# Shaping an antibody interface against a bacterial DUF4258 protein

The target was a bacterial DUF4258 domain-containing protein, possibly a single domain of it: MVKRKSLRPAKEPNLMQKIRVALASGDYLDTVHASERQAERNITAPEYEYVLKHGWHEASKDRLDESYDAWNYAIRGRTLEQRELRVIVSFDPAGLLIITVIDLEVA

The starting binder was an antibody Fv: VH: QVQLVQSGAEMKKPGASVKVSCKASGYTFTNYQIHWVRQAPGQGLEWMGWINPRNGGTNYAQKFQDWVTMTRDTSINTAYMELRLRSDDTAVYYCARLIYRDRRRILDDWGQGTLVTVSS VL: DIQMTQSPSFLSASVGDRVTITCRASQGISNWLAWYQQKPGKAPKLLIYAAKSLERGVPSRFGGSGSGTEFTLTISSLQPEDFATYYCQQVYSSPYTFGPGTKVEIK

Predicted complex (target, then binder):
């Protein structure tokens, strides 16, 4: 078996476009964790979807999830109601995953 | 309790269309895709496609691309599968909820099935 | 499209026997495989996900193994209620194809 090096998997080169395509096609899934966070924080799907469409890639908050050998990407922005969110997403072979949603104004 | 309740059996002729309903309860309907799977008498399971109830987005198996339309009505938590019928489309049609558990897709809850019989 | 095959198509076994059902994918699907049990007149019931993970409420006599292209479902001690048809499904990429099924009859 080839020994796994310390090399990280490559990040998505066209992240924001790939996210927008997935949202438009419906080829994305909330994880159970993300659904629980949405309920706990009263964040609606339209709110975090708006941030995914119109926000920006907060690359300094990206984290490699070593358990799944996959990048978690941070997308940050404000909703139409001026609520600031960070949406954490990842990809699997078939599409986009919503990992969690963070309300940055709840401190 | 998660529950998917489908509309009743249908008898149709080739060339007609059928619209099978799948009413969801016990969970947030817009959070999960609904998949449609059919089974001809004495045959195996055949995946047809999915709909994302949040935005109405769909993905169909190529075999069904020109024949099926999947829709939903989020005001009544109901998904629909409409199929333009051919003589070999007699089958039980199932809806199922897709969830993402431990970062893997599963069809965890299934409707009871709807028999559609196509006879000339 | 990923083609799924199963063997055997049919088997007959006695209560208490160890039963093994094989599923093959036409290309690598990692562990994106589920197993279902279906009894006559009923919807399929999920048994195994992620190739090896037992669904809640499923008896411990059921087990899954494999990754990549070859997978097995094992019933360690066949019970009368295990008379059913068993299907694998790849959930790696759309279309999410099923195997043709393995019918298990009790002698």
């Amino acid at each position: 078996m080839v020994k796994r090096k310390s090399l990280r998997p490559a990040k998505e080169p066209n992240l924001m476009q790939k996210i927008r395509v997935a949202l438009a096609s419906g080829d994305y899934l909330d994880t159970v964790h993300a659904s629980e966070r949405q309920a706990e924080r009263n964040i609606t799907a339209p709110e975090y979807e708006y941030v995914l469409k119109h926000g920006w890639h907060e690359a300094s908050k990206d984290r490699l999830d070593e358990s799944y050998d996959a990048w978690n990407y941070a997308i940050r922005g404000r909703t139409l109601e001026q609520r600031e969110l960070r949406v954490i997403v990842s990809f699997d072979p078939a599409g986009l995953l919503i990992i969690t949603v963070i309300d940055l104004e709840v401190a | 309790q998660v529950q998917l309740v489908q509309s009743g059996a249908e008898m149709k002729k080739p060339g007609a269309s059928v619209k099978v309903s799948c009413k969801a309860s016990g969970y947030t309907f817009t959070n999960y895709q609904i998949h449609w799977v059919r089974q001809a008498p004495g045959q195996g399971l055949e995946w047809m496609g999915w709909i994302n109830p949040r935005n109405g987005g769909t993905n169909y198996a190529q075999k069904f691309q020109d024949w099926v339309t999947m829709t939903r009505d989020t005001s009544i938590n109901t998904a629909y599968m409409e199929l333009r019928l051919r003589s070999d489309d007699t089958a039980v049609y199932y809806c199922a909820r897709l969830i993402y558990r431990d970062r893997r897709r599963i069809l965890d809850d299934w409707g009871q099935g709807t028999l559609v019989t196509v006879s000339s | 499209d990923i083609q799924m095959t199963q063997s055997p198509s049919f088997l007959s076994a006695s209560v208490g026997d160890r039963v093994t059902i094989t599923c093959r994918a036409s290309q690598g699907i990692s562990n994106w495989l589920a197993w279902y049990q279906q009894k006559p007149g009923k919807a399929p019931k999920l048994l195994i996900y992620a190739a090896k993970s037992l669904e809640r409420g499923v008896p411990s006599r059921f087990g899954g193994s494999g990754s990549g292209t070859e997978f097995t479902l094992t019933i360690s001690s066949l019970q009368p209620e295990d008379f059913a048809t068993y299907y694998c499904q790849q959930v790696y990429s759309s279309p999410y194809t099923f195997g043709p099924g393995t019918k298990v009859e009790i002698k």

The site centred on the target's Gly26–Thr31 loop. Around it lay helical residues such as Leu23, Val32 and Glu49, the region of Asp65 and Tyr68, and the strands and turn from Asp92 to Leu97. The heavy-chain CDRs made most of the initial contacts, while the light chain met Asp92 and Pro93. Residues are numbered sequentially along each chain.

All structures and binding effects described here were computed, and none was measured experimentally. Each candidate was made from, and compared with, the best design up to that point, termed the incumbent.

## The Gly26–Thr31 loop

The interface after heavy-chain Asn31Gln and Gln33Leu, both in CDR-H1, was predicted to be far less stable. Asn31 had only grazed the target's Asp30 and Ser35, while Gln33 had rested against Leu29. A leucine might seem a natural partner for Leu29, but the candidate could not be placed reliably on the target, and neither change could be blamed individually.

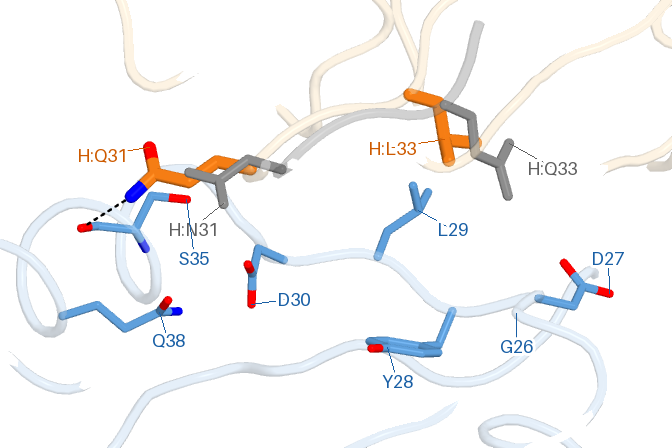
Heavy-chain Asn31Gln and Gln33Leu near target Leu29, Asp30 and Ser35, with old side chains gray, new ones orange and target residues blue. These views use one predicted model apiece and draw its polar contacts as dashes; the text follows the consensus of the predictions, so the two can differ.

Introducing heavy-chain Asn31Arg and Asn52Trp was expected to lower binding greatly, and again no dependable binding geometry emerged. Asn52, in CDR-H2, had lain against the target's Gly26 and hydrogen-bonded to its backbone. Tryptophan may have been too bulky for so close an approach, although the change at position 31 could also have contributed.

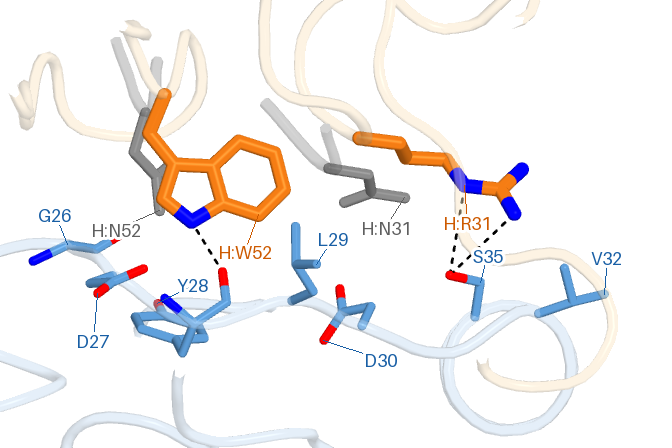
Heavy-chain Asn52Trp and Asn31Arg beside target Gly26–Asp30, Val32 and Ser35.

With light-chain Ser94Arg, the binder was predicted to grip the target better, and this candidate became the incumbent. The CDR-L3 serine had made no lasting contact, whereas the long, cationic arginine formed a salt bridge with the target's Asp27, the likely source of the gain. Heavy-chain Tyr100 also acquired a backbone-to-backbone hydrogen bond with target Val32, while heavy-chain Arg54 lost its packing against Glu49.

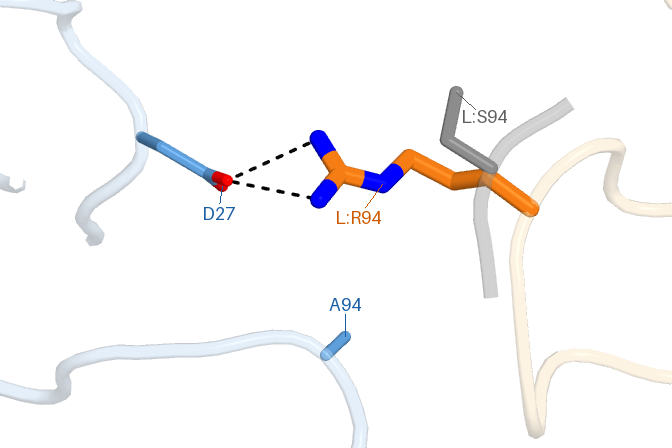
Light-chain Ser94Arg with target Asp27 and Ala94.

## CDR-H3, CDR-H2 and the acidic side chains

Heavy-chain Arg103Ile, compared with the incumbent, produced far looser predicted binding. This CDR-H3 arginine had paired with the target's Asp65, lain against Tyr68 and hydrogen-bonded to Ser90. Isoleucine offered neither charge nor a side-chain hydrogen-bond donor, which may explain why no well-defined complex was obtained.

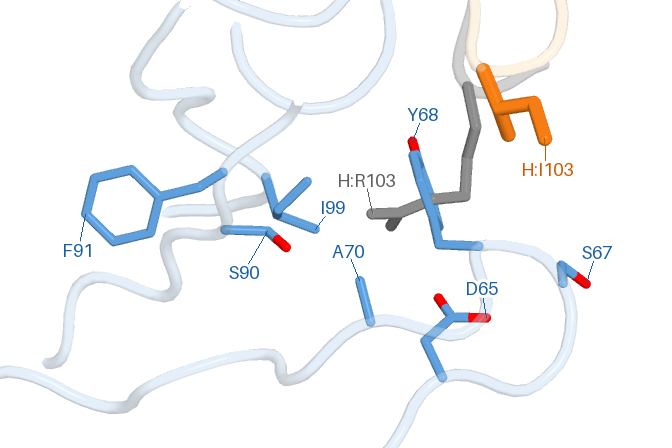
Heavy-chain Arg103Ile near target Asp65, Tyr68 and Ser90.

After heavy-chain Tyr100Arg, the modelled interface was less stable. The arginine preserved the tyrosine's contacts with target Leu29, Thr31 and Leu97 and added a salt bridge to Asp92, but the backbone hydrogen bond to Val32 disappeared. New contacts from heavy-chain Asn52 and Arg103 and light-chain Arg94 did not compensate. An aromatic ring probably suited this partly hydrophobic surface better than a flexible, charged side chain.

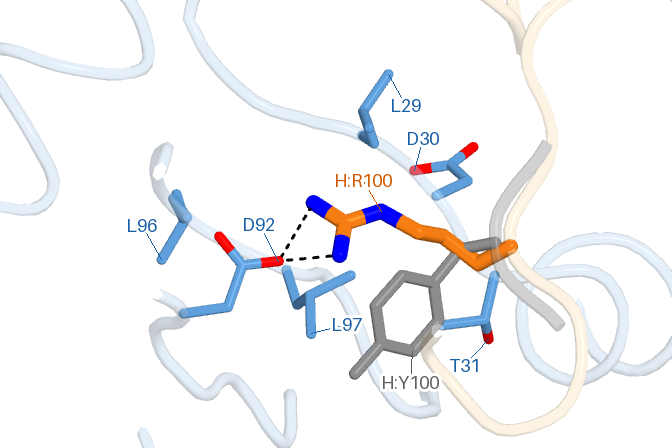
Heavy-chain Tyr100Arg among target Leu29, Thr31, Asp92 and Leu97.

Introducing heavy-chain Arg54Phe and Arg103Leu together was predicted to reduce binding sharply. Arg54, in CDR-H2, had formed salt bridges with the target's Asp30 and Glu49 and a hydrogen bond with Tyr48; phenylalanine merely lay against Ala45, Pro46 and Glu49. Leu103 still met target Tyr68 but engaged neither Asp65 nor Ser90. Heavy-chain Tyr32, Asn55 and Ile99 also lost contacts. Nonpolar packing seemed a poor exchange for charge pairing, though the cost of Arg54Phe itself was not isolated.

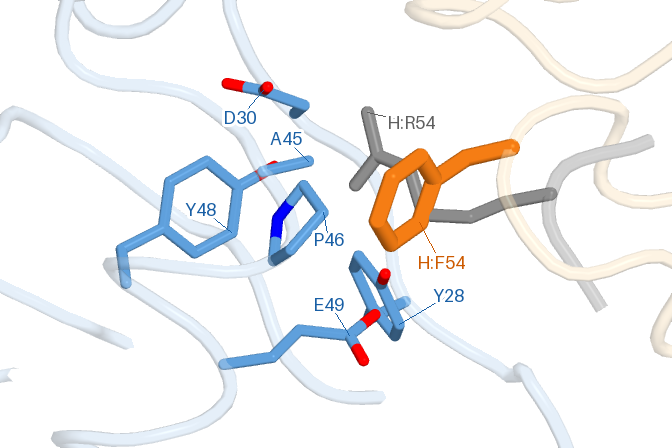
Heavy-chain Arg54Phe with target Asp30, Ala45, Pro46, Tyr48 and Glu49.

## The Leu23 helix end and the Pro93 turn

With heavy-chain Asn55Phe, the binder was expected to hold the target less well. The CDR-H2 asparagine had hydrogen-bonded to the backbone of target Leu23 and Ala24, at the end of a helix, where carbonyl groups commonly lack partners. Phenylalanine had no donor to offer and settled against Gly26, Tyr28 and Glu49, which plausibly accounted for the decline. CDR-H1 also exchanged its hydrogen bonds with target Ser35 for contacts with His33 and Ala34, and heavy-chain Arg54 released Tyr48.

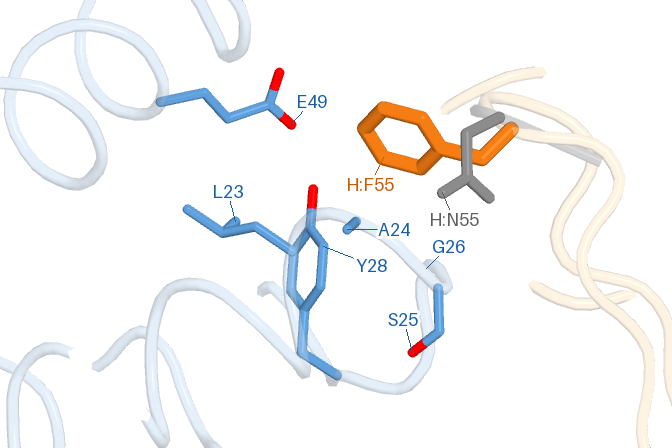
Heavy-chain Asn55Phe beside target Leu23–Gly26, Tyr28 and Glu49.

Light-chain Trp32Glu gave looser computed binding than the incumbent. The CDR-L1 tryptophan had covered the target's Asp92 and Pro93, and a broad aromatic face is a good partner for a proline ring. Glutamate gave up that packing and brought a negative charge close to Asp92. Both effects probably outweighed a new hydrogen bond from heavy-chain Asn52 to the backbone of target Tyr28.

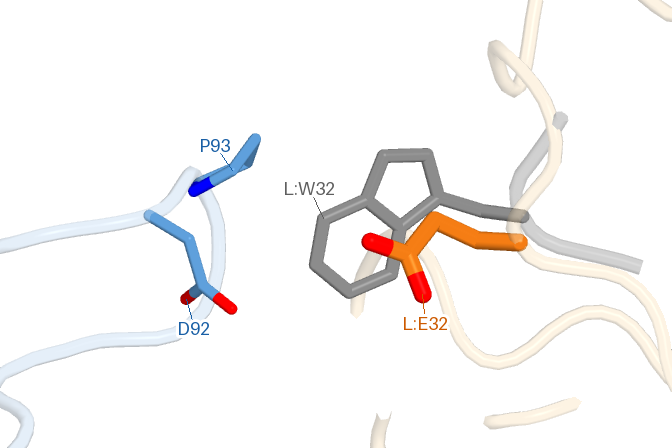
Light-chain Trp32Glu with target Asp92 and Pro93.

The interface after heavy-chain Trp50Gln was likewise predicted to be less stable. This CDR-H2 tryptophan had lain over the target's Gly26 and Asp27, and the smaller glutamine made no persistent contact, suggesting that bulk was needed to reach the loop. Heavy-chain Asn55 lost its bond to target Ala24 and Arg105 its contact with Leu29, although light-chain Arg94 gained a bond to the backbone of Ala94.

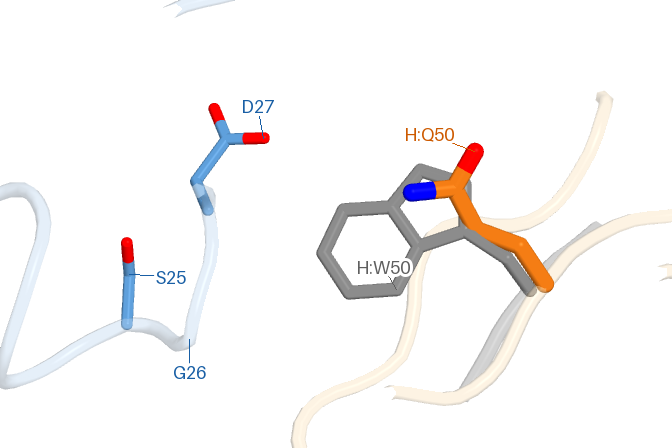
Heavy-chain Trp50Gln beside target Ser25, Gly26 and Asp27.

Introducing heavy-chain Asn55His and light-chain Tyr96Phe was predicted to raise binding, and both were carried into the new incumbent. Histidine kept the backbone hydrogen bonds to target Leu23 and Ala24 while laying its ring against Ala24, Ser25 and Gly26. In CDR-L3, phenylalanine made firm contact with target Ala94, which the more polar tyrosine had only brushed. Heavy-chain Trp50 lost contact with Gly26. Either change, or both, could have produced the gain.

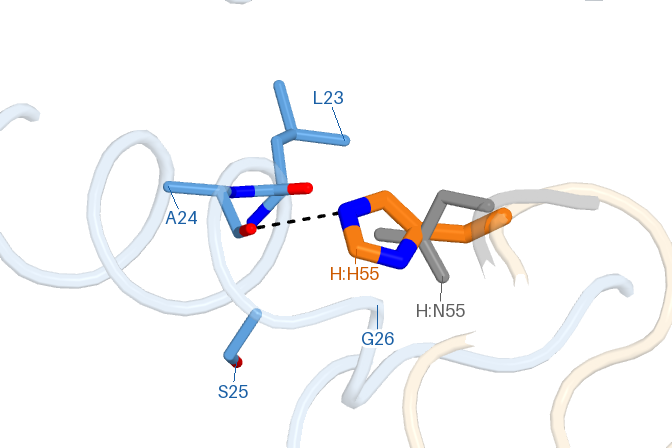
Heavy-chain Asn55His with target Leu23, Ala24, Ser25 and Gly26.

With heavy-chain His55Ser and Gly57Ala, the binder's modelled grip was far weaker. Serine lost the histidine's hydrogen bonds and packing, keeping only a faint contact with target Gly26. Alanine skimmed Ser25 and Gly26, adding little to glycine's marginal contact. Serine was probably too short to reach the helix end, but replacing glycine may also have strained CDR-H2.

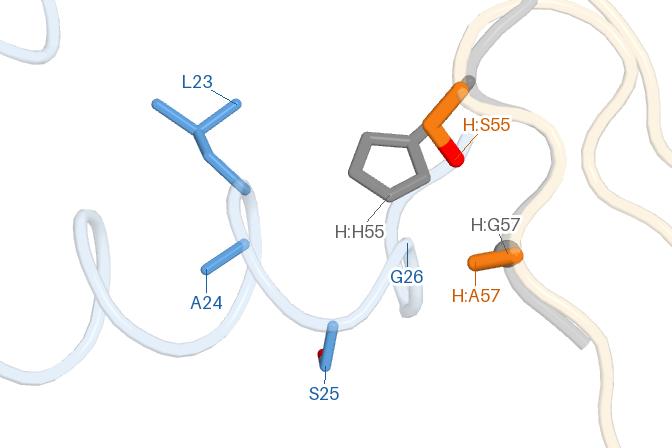
Heavy-chain His55Ser and Gly57Ala near target Leu23–Gly26.

## The surface around Leu29 and Val32

Heavy-chain Tyr32Ser produced tighter predicted binding than the incumbent and was retained. The CDR-H1 tyrosine had been only marginally in contact with target Asp30, Val32 and Ser35, and the serine was just as marginal against Leu29. Heavy-chain Asn31 lost its hydrogen bond to Ser35, and Leu98 its packing against Leu29. The contacts therefore did not explain the improvement.

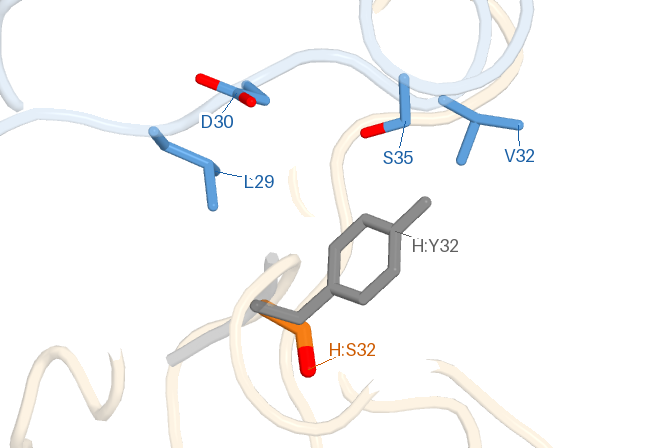
Heavy-chain Tyr32Ser near target Leu29, Asp30, Val32 and Ser35.

After heavy-chain Arg105Lys, the computed interface was far less stable. Lysine kept the salt bridge to target Asp92 and lay against that residue, but lost the CDR-H3 arginine's packing against Leu29 and Ala94. Heavy-chain Ile99 and Tyr100 both let go of Val32, despite new contacts from Tyr100 to Asp92 and from Asn52 to Gly26 and Tyr28. Charge alone was apparently insufficient; the flat guanidinium group may have helped seat the whole loop.

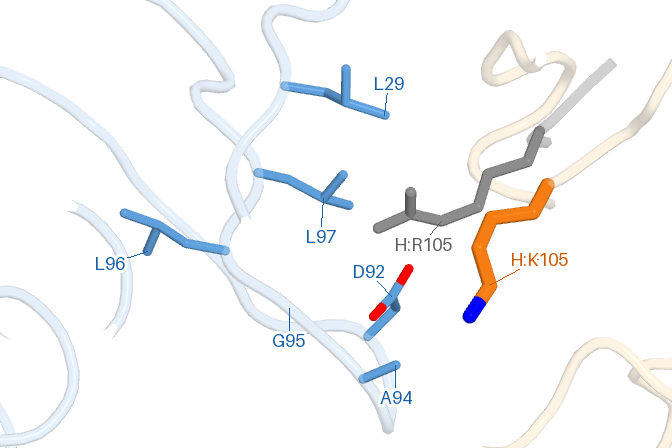
Heavy-chain Arg105Lys with target Leu29, Asp92 and Ala94.

Introducing heavy-chain Arg105Ile was also expected to lower binding greatly. Isoleucine could not pair with target Asp92 and scarcely reached Leu29 or Ala94. The binder moved on the target, heavy-chain His55 lost its bond to Leu23, and Ile99 and Tyr100 again parted from Val32. Together with the lysine result, this suggested that the position required both the shape and the charge of arginine.

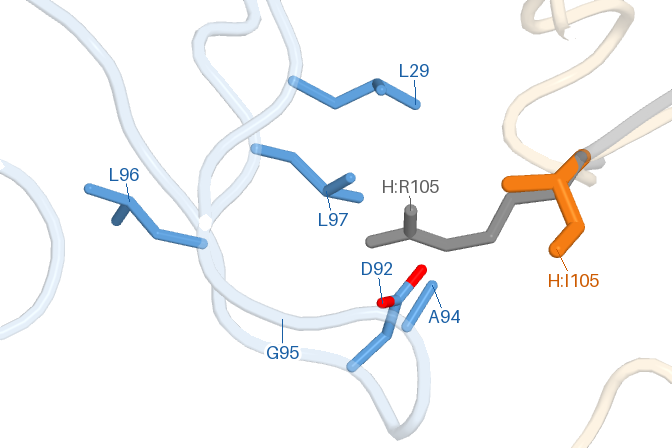
Heavy-chain Arg105Ile near target Leu29, Asp92 and Ala94.

With heavy-chain Ser32His and Arg103Val, the binder was predicted to grip far worse. Histidine found no stable partner on the target, while valine kept the contact with Tyr68 but forfeited the salt bridge to Asp65. Heavy-chain Ile99 also lost Val32. The histidine's share was unknown, but the result agreed with the earlier aliphatic replacements of Arg103.

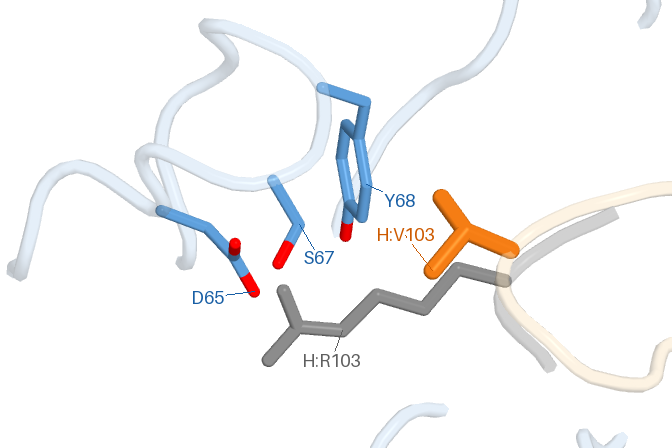
Heavy-chain Arg103Val with target Asp65, Ser67 and Tyr68.

Heavy-chain Tyr100Met, set against the incumbent, gave looser modelled binding. Methionine still met target Leu29 and Leu97 but lost Thr31 and the backbone hydrogen bond to Val32. Heavy-chain Leu98 regained Leu29, whereas Ile99 lost Val32. Since arginine had forfeited the same backbone bond, the rigid tyrosine ring may have held CDR-H3 in position to form it.

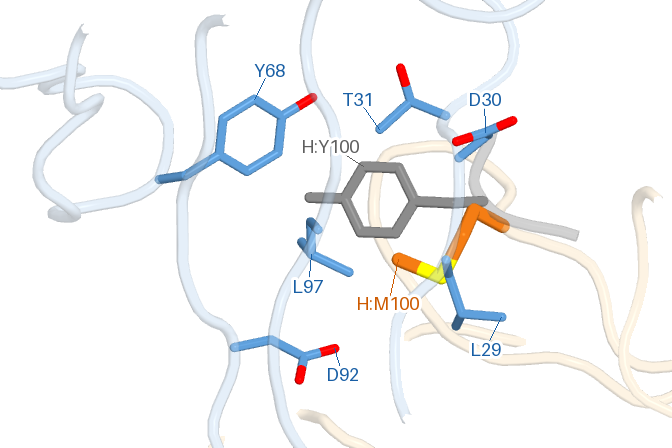
Heavy-chain Tyr100Met among target Leu29, Thr31 and Leu97.

## What the predictions favor

The best design combined heavy-chain Tyr32Ser and Asn55His with light-chain Ser94Arg and Tyr96Phe. Its interface was modelled with confidence, and its predicted binding was far better than that of the starting Fv.

Its sequence was: VH: QVQLVQSGAEMKKPGASVKVSCKASGYTFTNSQIHWVRQAPGQGLEWMGWINPRHGGTNYAQKFQDWVTMTRDTSINTAYMELRLRSDDTAVYYCARLIYRDRRRILDDWGQGTLVTVSS VL: DIQMTQSPSFLSASVGDRVTITCRASQGISNWLAWYQQKPGKAPKLLIYAAKSLERGVPSRFGGSGSGTEFTLTISSLQPEDFATYYCQQVYSRPFTFGPGTKVEIK

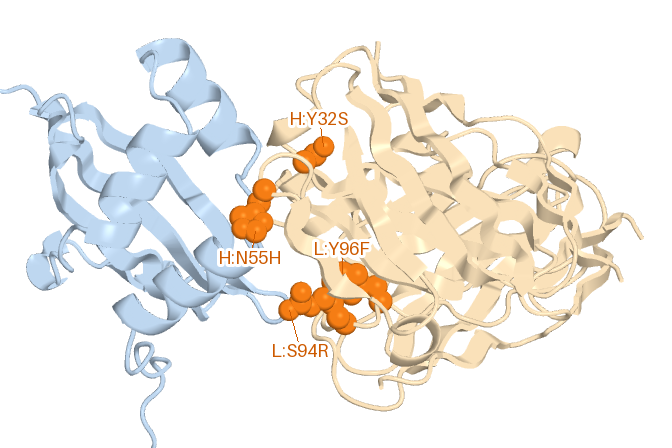
The final complex, with the target pale blue, the binder pale orange and side chains differing from the start shown as orange spheres.

The predictions favored arginines facing the target's acidic residues: heavy-chain Arg103 at Asp65, heavy-chain Arg105 at Asp92 and light-chain Arg94 at Asp27. Heavy-chain Arg54 at Asp30 fitted the same pattern, though it was never changed alone.

They also favored aromatic side chains on the loops, with heavy-chain Tyr100 across Leu29, Thr31 and Leu97, heavy-chain Trp50 against Asp27, and light-chain Trp32 over Pro93. The helix end at Leu23 and Ala24 suited a hydrogen-bond donor of sufficient reach, asparagine or histidine, at heavy-chain position 55; the histidine's advantage was seen only alongside light-chain Phe96. Serine was preferred to tyrosine at heavy-chain position 32, for reasons that remained unclear.

The changes to avoid, on these predictions, were hydrophobic replacements for the salt-bridging arginines, lysine at heavy-chain position 105, a negative charge beside target Asp92, and flexible substitutes for the aromatic side chains at heavy-chain positions 50 and 100.